# Reshaping a minibinder against a Chitinophaga late embryogenesis abundant protein

The surface covered by this 86-residue helical minibinder lay across the strands, a short helix and the adjoining loops of its target, a late embryogenesis abundant protein from Chitinophaga. All structures and outcomes described here were computed, not measured.

Target, possibly one domain of the protein: MKVCEGTFRMTILAIAAAIALSSCSFFKTPEARLPGKLAIKVFNITPQRPALRVTGVYYNPNNYGFTFTGGELDLRLDTFYLGHVKLDTVMNIPAHATFTVPVIVEPDFAKLGNSGINMADSVQVSFSGTMAGKVGWFSKKIDIKYQGKHFLDISF

Starting binder: RRRRRVRRVLRQTRREERRFRRRMRRAIREQYAAYLAAVENADDDGGGGGARARRLKEELIQTIENFEHMKKLIYRFMMIKVARAA

Structure prediction before any mutation:
């Protein structure tokens, strides 16, 4: 829609400002779709550096795609601190798409073995931190907090 | 029915364990060979090879220690998987 030049410029600037100010409130946070049996792969980054790969499943509920640009998370199993994870992977996430985020953490495996966690039953899986993404010109940092009970399905 | 589920889980878990053990043993063999080569070069070089041999020895020891920790955890997780299948 076009208006007179003076009003048109004010209207365009007002719309641009409203979009810029509202972009955070229009973005819908991706929804966690973690299964009841949470898959965890035990592996070695190098023979000296054992690790866990935990793959989260998420859904983008937005009518538009975004670019995931990284993040930082702290992970826990019950009260046991599993570790801090820095995500540097860049991923393009389409609108209304299910996507996976593999998280690699390097816990103290000796302490984990001595932790007393009853892994034969469901375990409270917690993670918190930030994730970063872009939509066009707009960059956004999202605080992430999750808690849920899962059976751990561990593989090697 | 329960027996079949347990046997399937055990078979799959054993296969995964064997693959992991094979990878770790290969890494240990390769690191040991590299260490022995570094020892031989130290005899020829007189000094610099000794530092490399020592570093490779330390890396090998760390790899062996990691393997021992992982074996204990693998056994614990195998038992959990079998218990869940029963």

Each variant was built on the best design so far, called the parent, and replaced it only if predicted to bind better. Swaps always refer to the binder.

## A27F+N66R+M70L

Ala27, in the binder's first helix, rested on target Pro47. In the second helix, Asn66 hydrogen-bonded to the Pro47 backbone and touched target Pro50, while Met70 lay against target Val42, Pro50 and Phe109. Were the binder to take on these swaps, the predicted result would be a loss of binding.

Phe27 additionally reached target Asn44, and Arg66 bonded to the backbone of target Gln48. Neither Arg66 nor Leu70 touched Pro50, and uncovering that ring may have been costly.

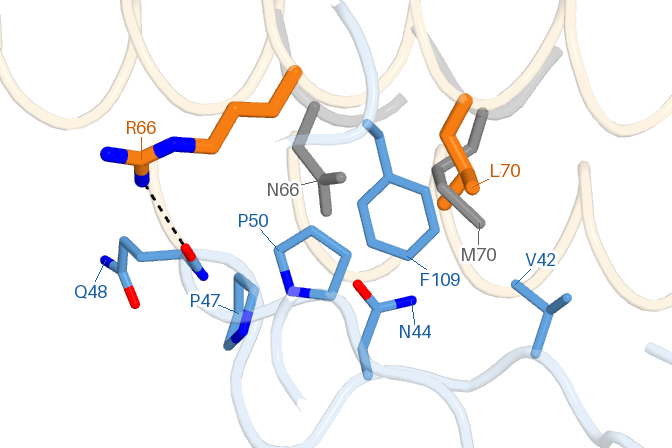
M70L and N66R near target Val42, Pro47, Gln48, Pro50 and Phe109, with old side chains gray, new ones orange and target residues blue. The close-ups each come from a single predicted structure, whose polar contacts are dashed; only those that persist from model to model count as bonds in the text.

## E16L+M24G

Both positions lay in the first helix, Glu16 grazing target Ser155 and Phe156, and Met24 grazing target Asn44 and Pro47. Set against the parent, the variant was predicted to be a far weaker binder.

It could not be placed reliably on the target. Such faint contacts hardly explained this, although glycine may have destabilized the helix.

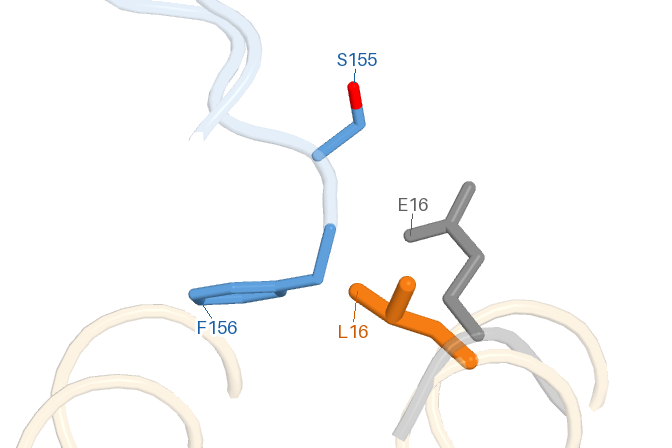
E16L near target Ser155 and Phe156, with the variant laid onto the parent's pose.

## A53V

Ala53, in the second helix, had no lasting contact with the target. With valine there, predicted binding was comparable.

Val53 also stayed clear of the target, which probably made the extra bulk immaterial.

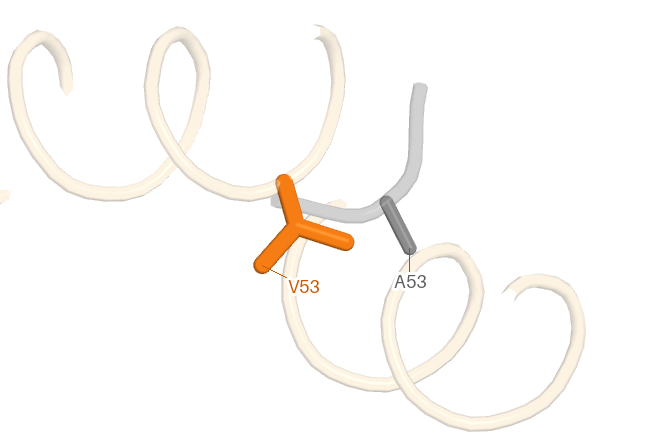
A53V, with no target residue close enough to be drawn.

## T63S+F77M

Along the second helix, Thr63 touched target Pro47 and hydrogen-bonded to Gln48, while Phe77 lay against target Met119, Ile154 and Phe156. For this pair, the computed verdict on binding was neutral.

Ser63 bonded to the backbones of Pro47 and Gln48, and Met77 kept the phenylalanine's partners. A flexible nonpolar chain apparently could stand in for the ring.

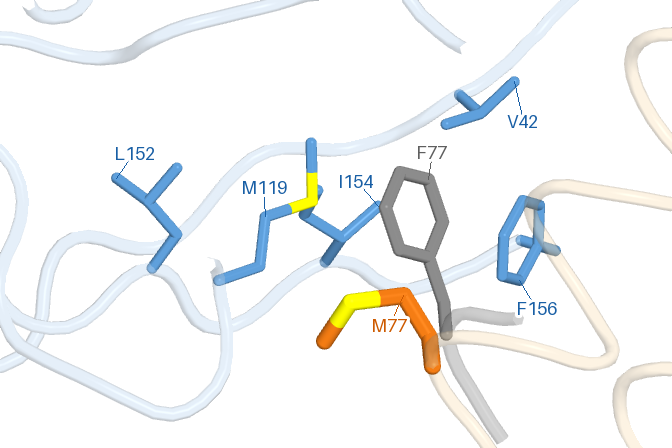
F77M among target Val42, Met119, Leu152, Ile154 and Phe156.

## L73F

Leu73 met Phe109 and Gly113 on the target's helix. The phenylalanine variant was predicted to bind about as strongly as the parent.

Phe73 reached target Val42, Phe109, Leu112 and Ile154, but left Gly113, and binder Phe77 lost target Phe156. These gains and losses may have canceled.

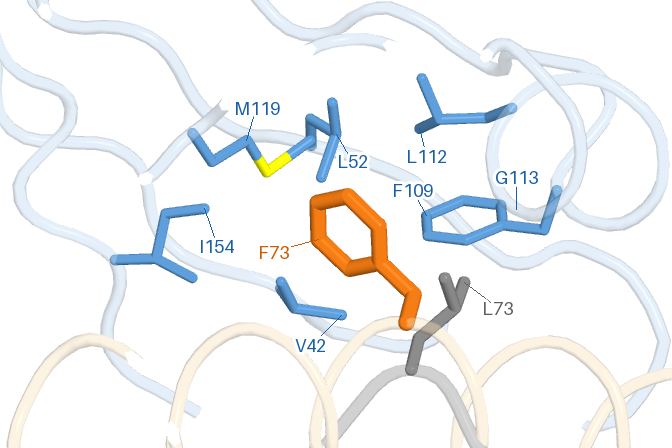
L73F among target Val42, Leu52, Phe109, Leu112, Gly113, Met119 and Ile154.

## E16P+K81S

Glu16 skimmed target Ser155 and Phe156, and Lys81, late in the second helix, hydrogen-bonded to the backbone of target Ile154. Introducing both swaps left predicted binding intact.

Pro16 settled against Phe156, while Ser81 lost touch with the target. The lysine's bond thus seemed dispensable here, perhaps offset by new packing.

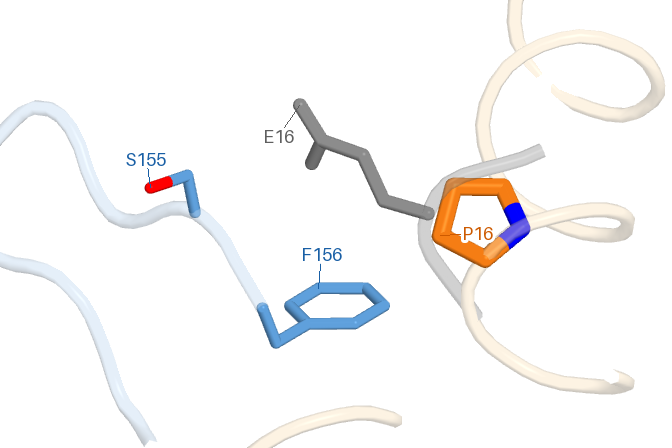
E16P beside target Ser155 and Phe156.

## L73M+I80R+K81G

Leu73 touched target Phe109 and Gly113, Ile80 covered target Met119 and Ala120, and Lys81 bonded to the target's Ile154 backbone. Were the binder to take on all three swaps, the predicted result would be a large loss of binding.

No dependable pose emerged. A charge on a nonpolar patch and a glycine within a helix were both plausible causes, but neither was tested alone.

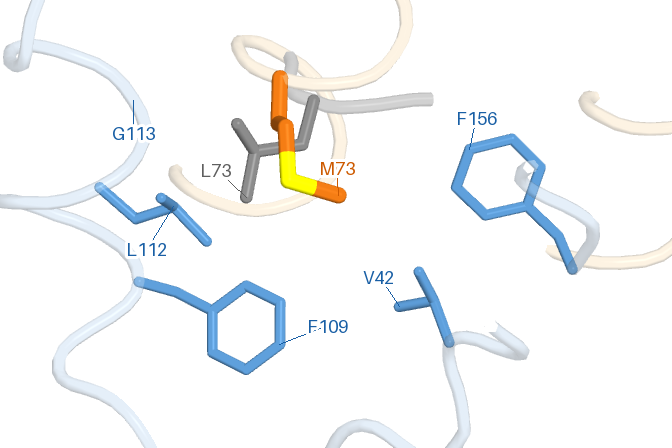
L73M with target Val42, Phe109, Leu112, Gly113 and Phe156.

## A27G+N66E

Ala27 packed against target Pro47, while Asn66 bonded to that residue's backbone and touched target Pro50. Beside the parent, this variant was a weaker binder in the prediction.

Gly27 scarcely reached Pro47. Glu66 kept Pro50 but lost the hydrogen bond, as a carboxylate cannot donate one to a backbone carbonyl. Either change could have mattered.

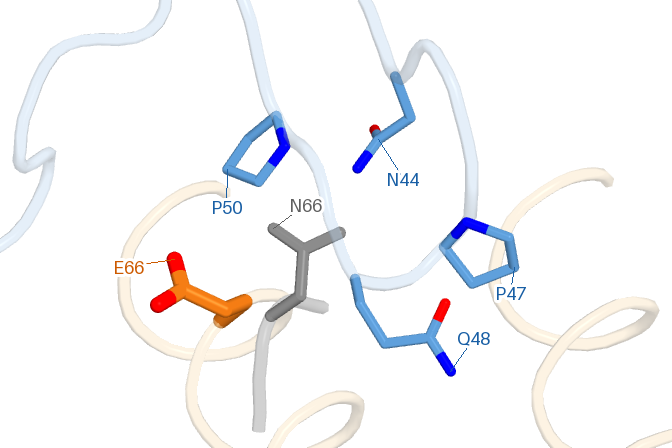
N66E near target Asn44, Pro47, Gln48 and Pro50.

## Q31F+R76L+F77I

Gln31, in the first helix, brushed target Pro47 and Gln48. Arg76 bonded to the backbones of target Gly113 and Ile117, and Phe77 contacted target Met119, Ile154 and Phe156. With these swaps made, binding was expected to be poorer.

Phe31 packed against Pro47 and Gln48, but Leu76 held no stable contact and Ile77 lost Met119. Weakening the grip on the target's Ile117 loop probably outweighed the added packing.

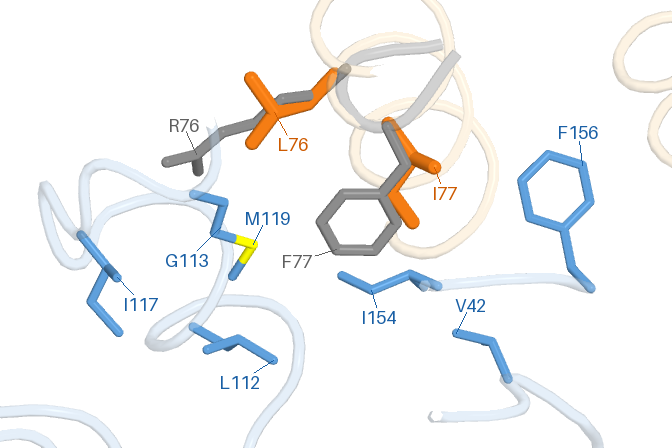
F77I and R76L near target Leu112, Gly113, Ile117, Met119, Ile154 and Phe156.

## E59D+L73F

Glu59, in the second helix, only just reached target Gln48, and Leu73 lay on target Phe109 and Gly113. Here the computed verdict on binding was favorable, and the variant became the parent.

Asp59 packed against Gln48, and Phe73 spanned target Val42, Phe109, Leu112, Met119 and Ile154. Because L73F alone had been neutral, the gain apparently needed Asp59, either by itself or together with the ring.

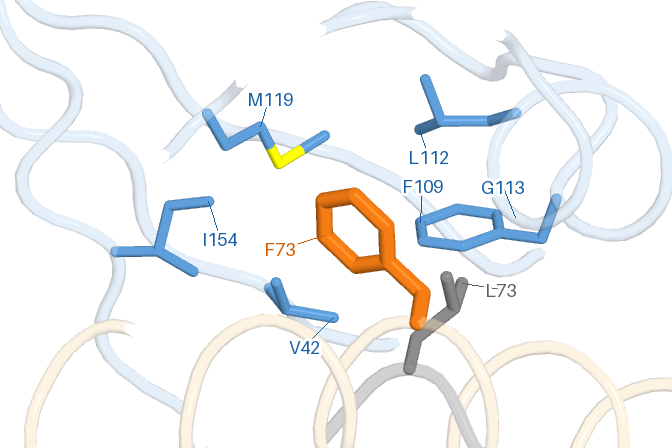
L73F among target Val42, Phe109, Leu112, Gly113, Met119 and Ile154.

## F73L+I80V+R84V

Phe73 filled that nonpolar patch, Ile80 covered target Met119 and Ala120, and Arg84, near the binder's end, bonded to the Met119 backbone. The variant was predicted to bind less strongly than the parent.

Leu73 reached only target Phe109 and Leu112, Val80 kept its partners, and Val84 had none. Reduced packing and the missing hydrogen bond were both candidate causes.

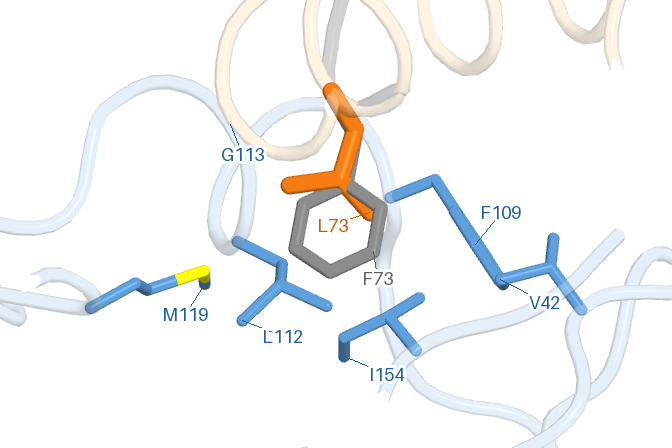
F73L among target Val42, Phe109, Leu112, Gly113, Met119 and Ile154.

## T63I+N66M+I74V

Thr63 touched target Pro47 and bonded to Gln48, Asn66 bonded to both their backbones and touched target Pro50, and Ile74 met target Phe156. Introducing the three swaps left modelled binding about the same.

Ile63 packed against Pro47 and Gln48, Met66 kept Pro50, and Val74 kept Phe156. The hydrogen bonds from positions 63 and 66 vanished, suggesting that nonpolar contact could substitute for them on this loop.

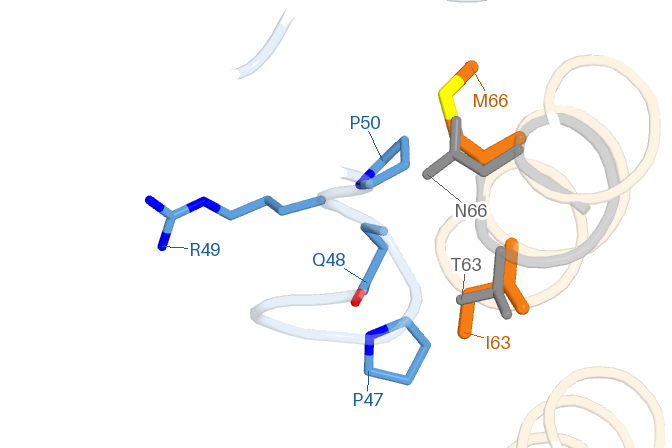
N66M and T63I along target Pro47, Gln48, Arg49 and Pro50.

## I80V

Ile80 rested on target Met119 and Ala120. Were the binder to take on valine alone, the predicted result would be an improvement in binding, so this swap was carried forward.

Val80 kept both contacts, while binder Arg76 gained a bond to the backbone of target Leu112 and binder Phe77 regained Met119. The smaller side chain may have let its neighbors settle closer. The earlier loss with F73L+I80V+R84V therefore pointed to the other two swaps.

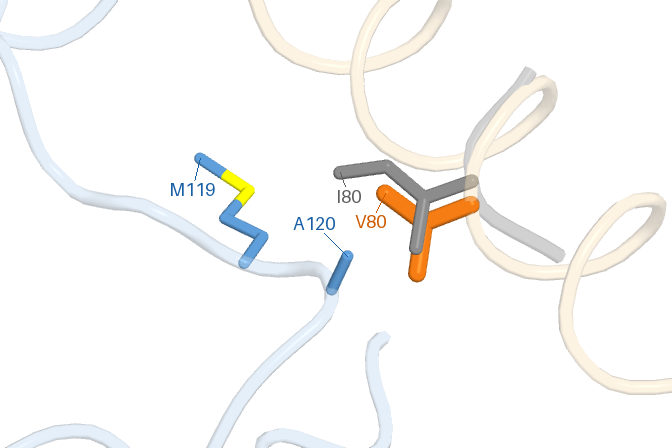
I80V beside target Met119 and Ala120.

## K72L+R76K

In the second helix, Lys72 hydrogen-bonded to target Asn114. Arg76 bonded to the backbones of target Leu112, Gly113, Ser115 and Ile117 and lay against Met119. Set against the parent, the variant was a weaker predicted binder.

Leu72 made no lasting contact, and Lys76 retained only the Gly113 bond. Lysine kept the charge but probably could not match the spread of donors on arginine's guanidinium group, though losing the Asn114 bond may also have contributed.

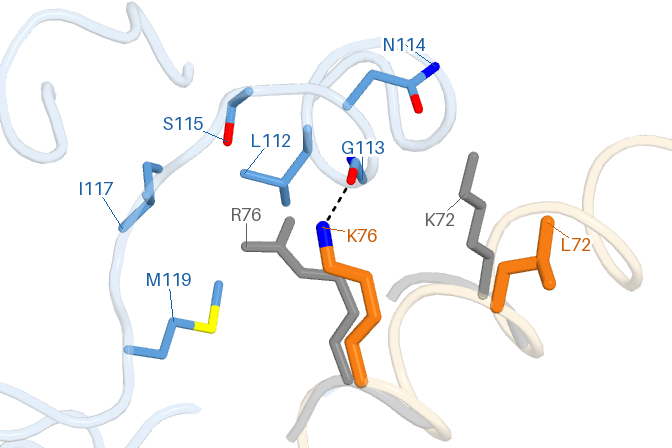
R76K and K72L near target Leu112, Gly113, Asn114, Ser115, Ile117 and Met119.

## Q31M+F77Y+K81R

Gln31 now hydrogen-bonded to target Gln48, Phe77 packed against target Met119, Leu152, Asp153 and Ile154, and Lys81 barely reached Ile154. With these swaps made, binding was expected to be better, and the variant became the parent.

Met31 packed against target Pro47 and Gln48. Tyr77 kept most of the ring's contacts and added bonds to the Leu152 and Ile154 backbones, while Arg81 also bonded to the Ile154 backbone. Satisfying this strand's polar groups plausibly helped, although no swap was isolated.

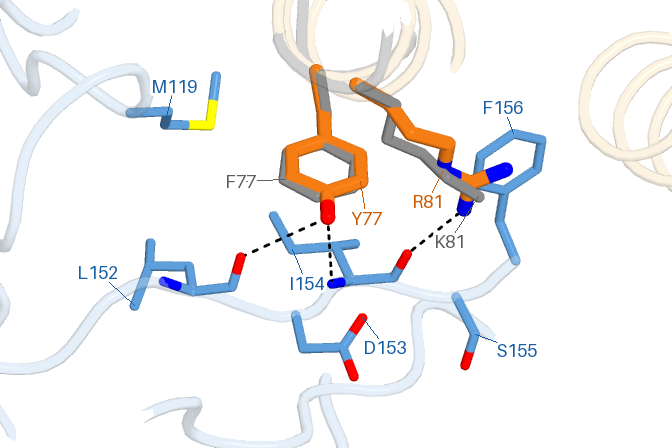
F77Y and K81R near target Met119, Leu152, Asp153, Ile154, Ser155 and Phe156.

## The resulting design

The best design carried Q31M+E59D+L73F+F77Y+I80V+K81R. It was predicted to bind far better than the start, with a confidently modelled interface.

Final binder: RRRRRVRRVLRQTRREERRFRRRMRRAIREMYAAYLAAVENADDDGGGGGARARRLKEDLIQTIENFEHMKKFIYRYMMVRVARAA

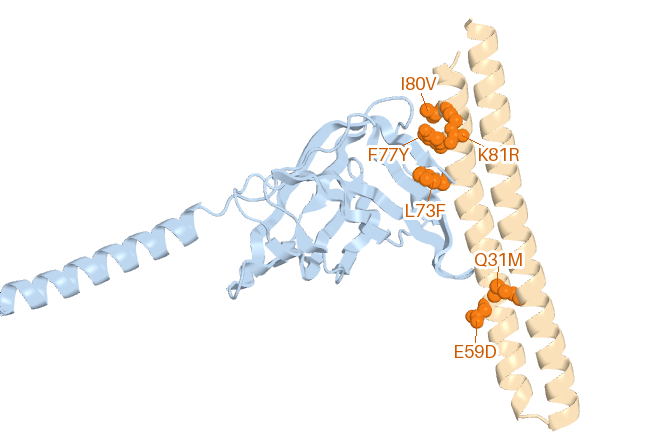
The final complex, with the target pale blue, the binder pale orange and the side chains that differ from the start as orange spheres.

## What the target wanted

The predictions favored a second helix with a nonpolar center. Binder Met70, Phe73 and Ile74 covered the patch around target Val42, Phe109 and Ile154, although Phe73 featured in a gain only alongside Asp59. At position 80, against target Met119 and Ala120, valine was preferred to isoleucine.

Around that center, the favored designs offered hydrogen bonds to the target's backbone: Arg76 to the Leu112–Ile117 stretch, Tyr77 and Arg81 to the Leu152–Ile154 strand, and Arg84 to Met119 and Leu152. The target's Pro47–Pro50 loop accepted polar or nonpolar partners at binder positions 63 and 66, with Met31 and Asp59 packing nearby.

The changes to avoid, all inferred from combined swaps, were putting glycine in the helices, placing a charge at position 80, replacing Arg76, and uncovering target Pro50.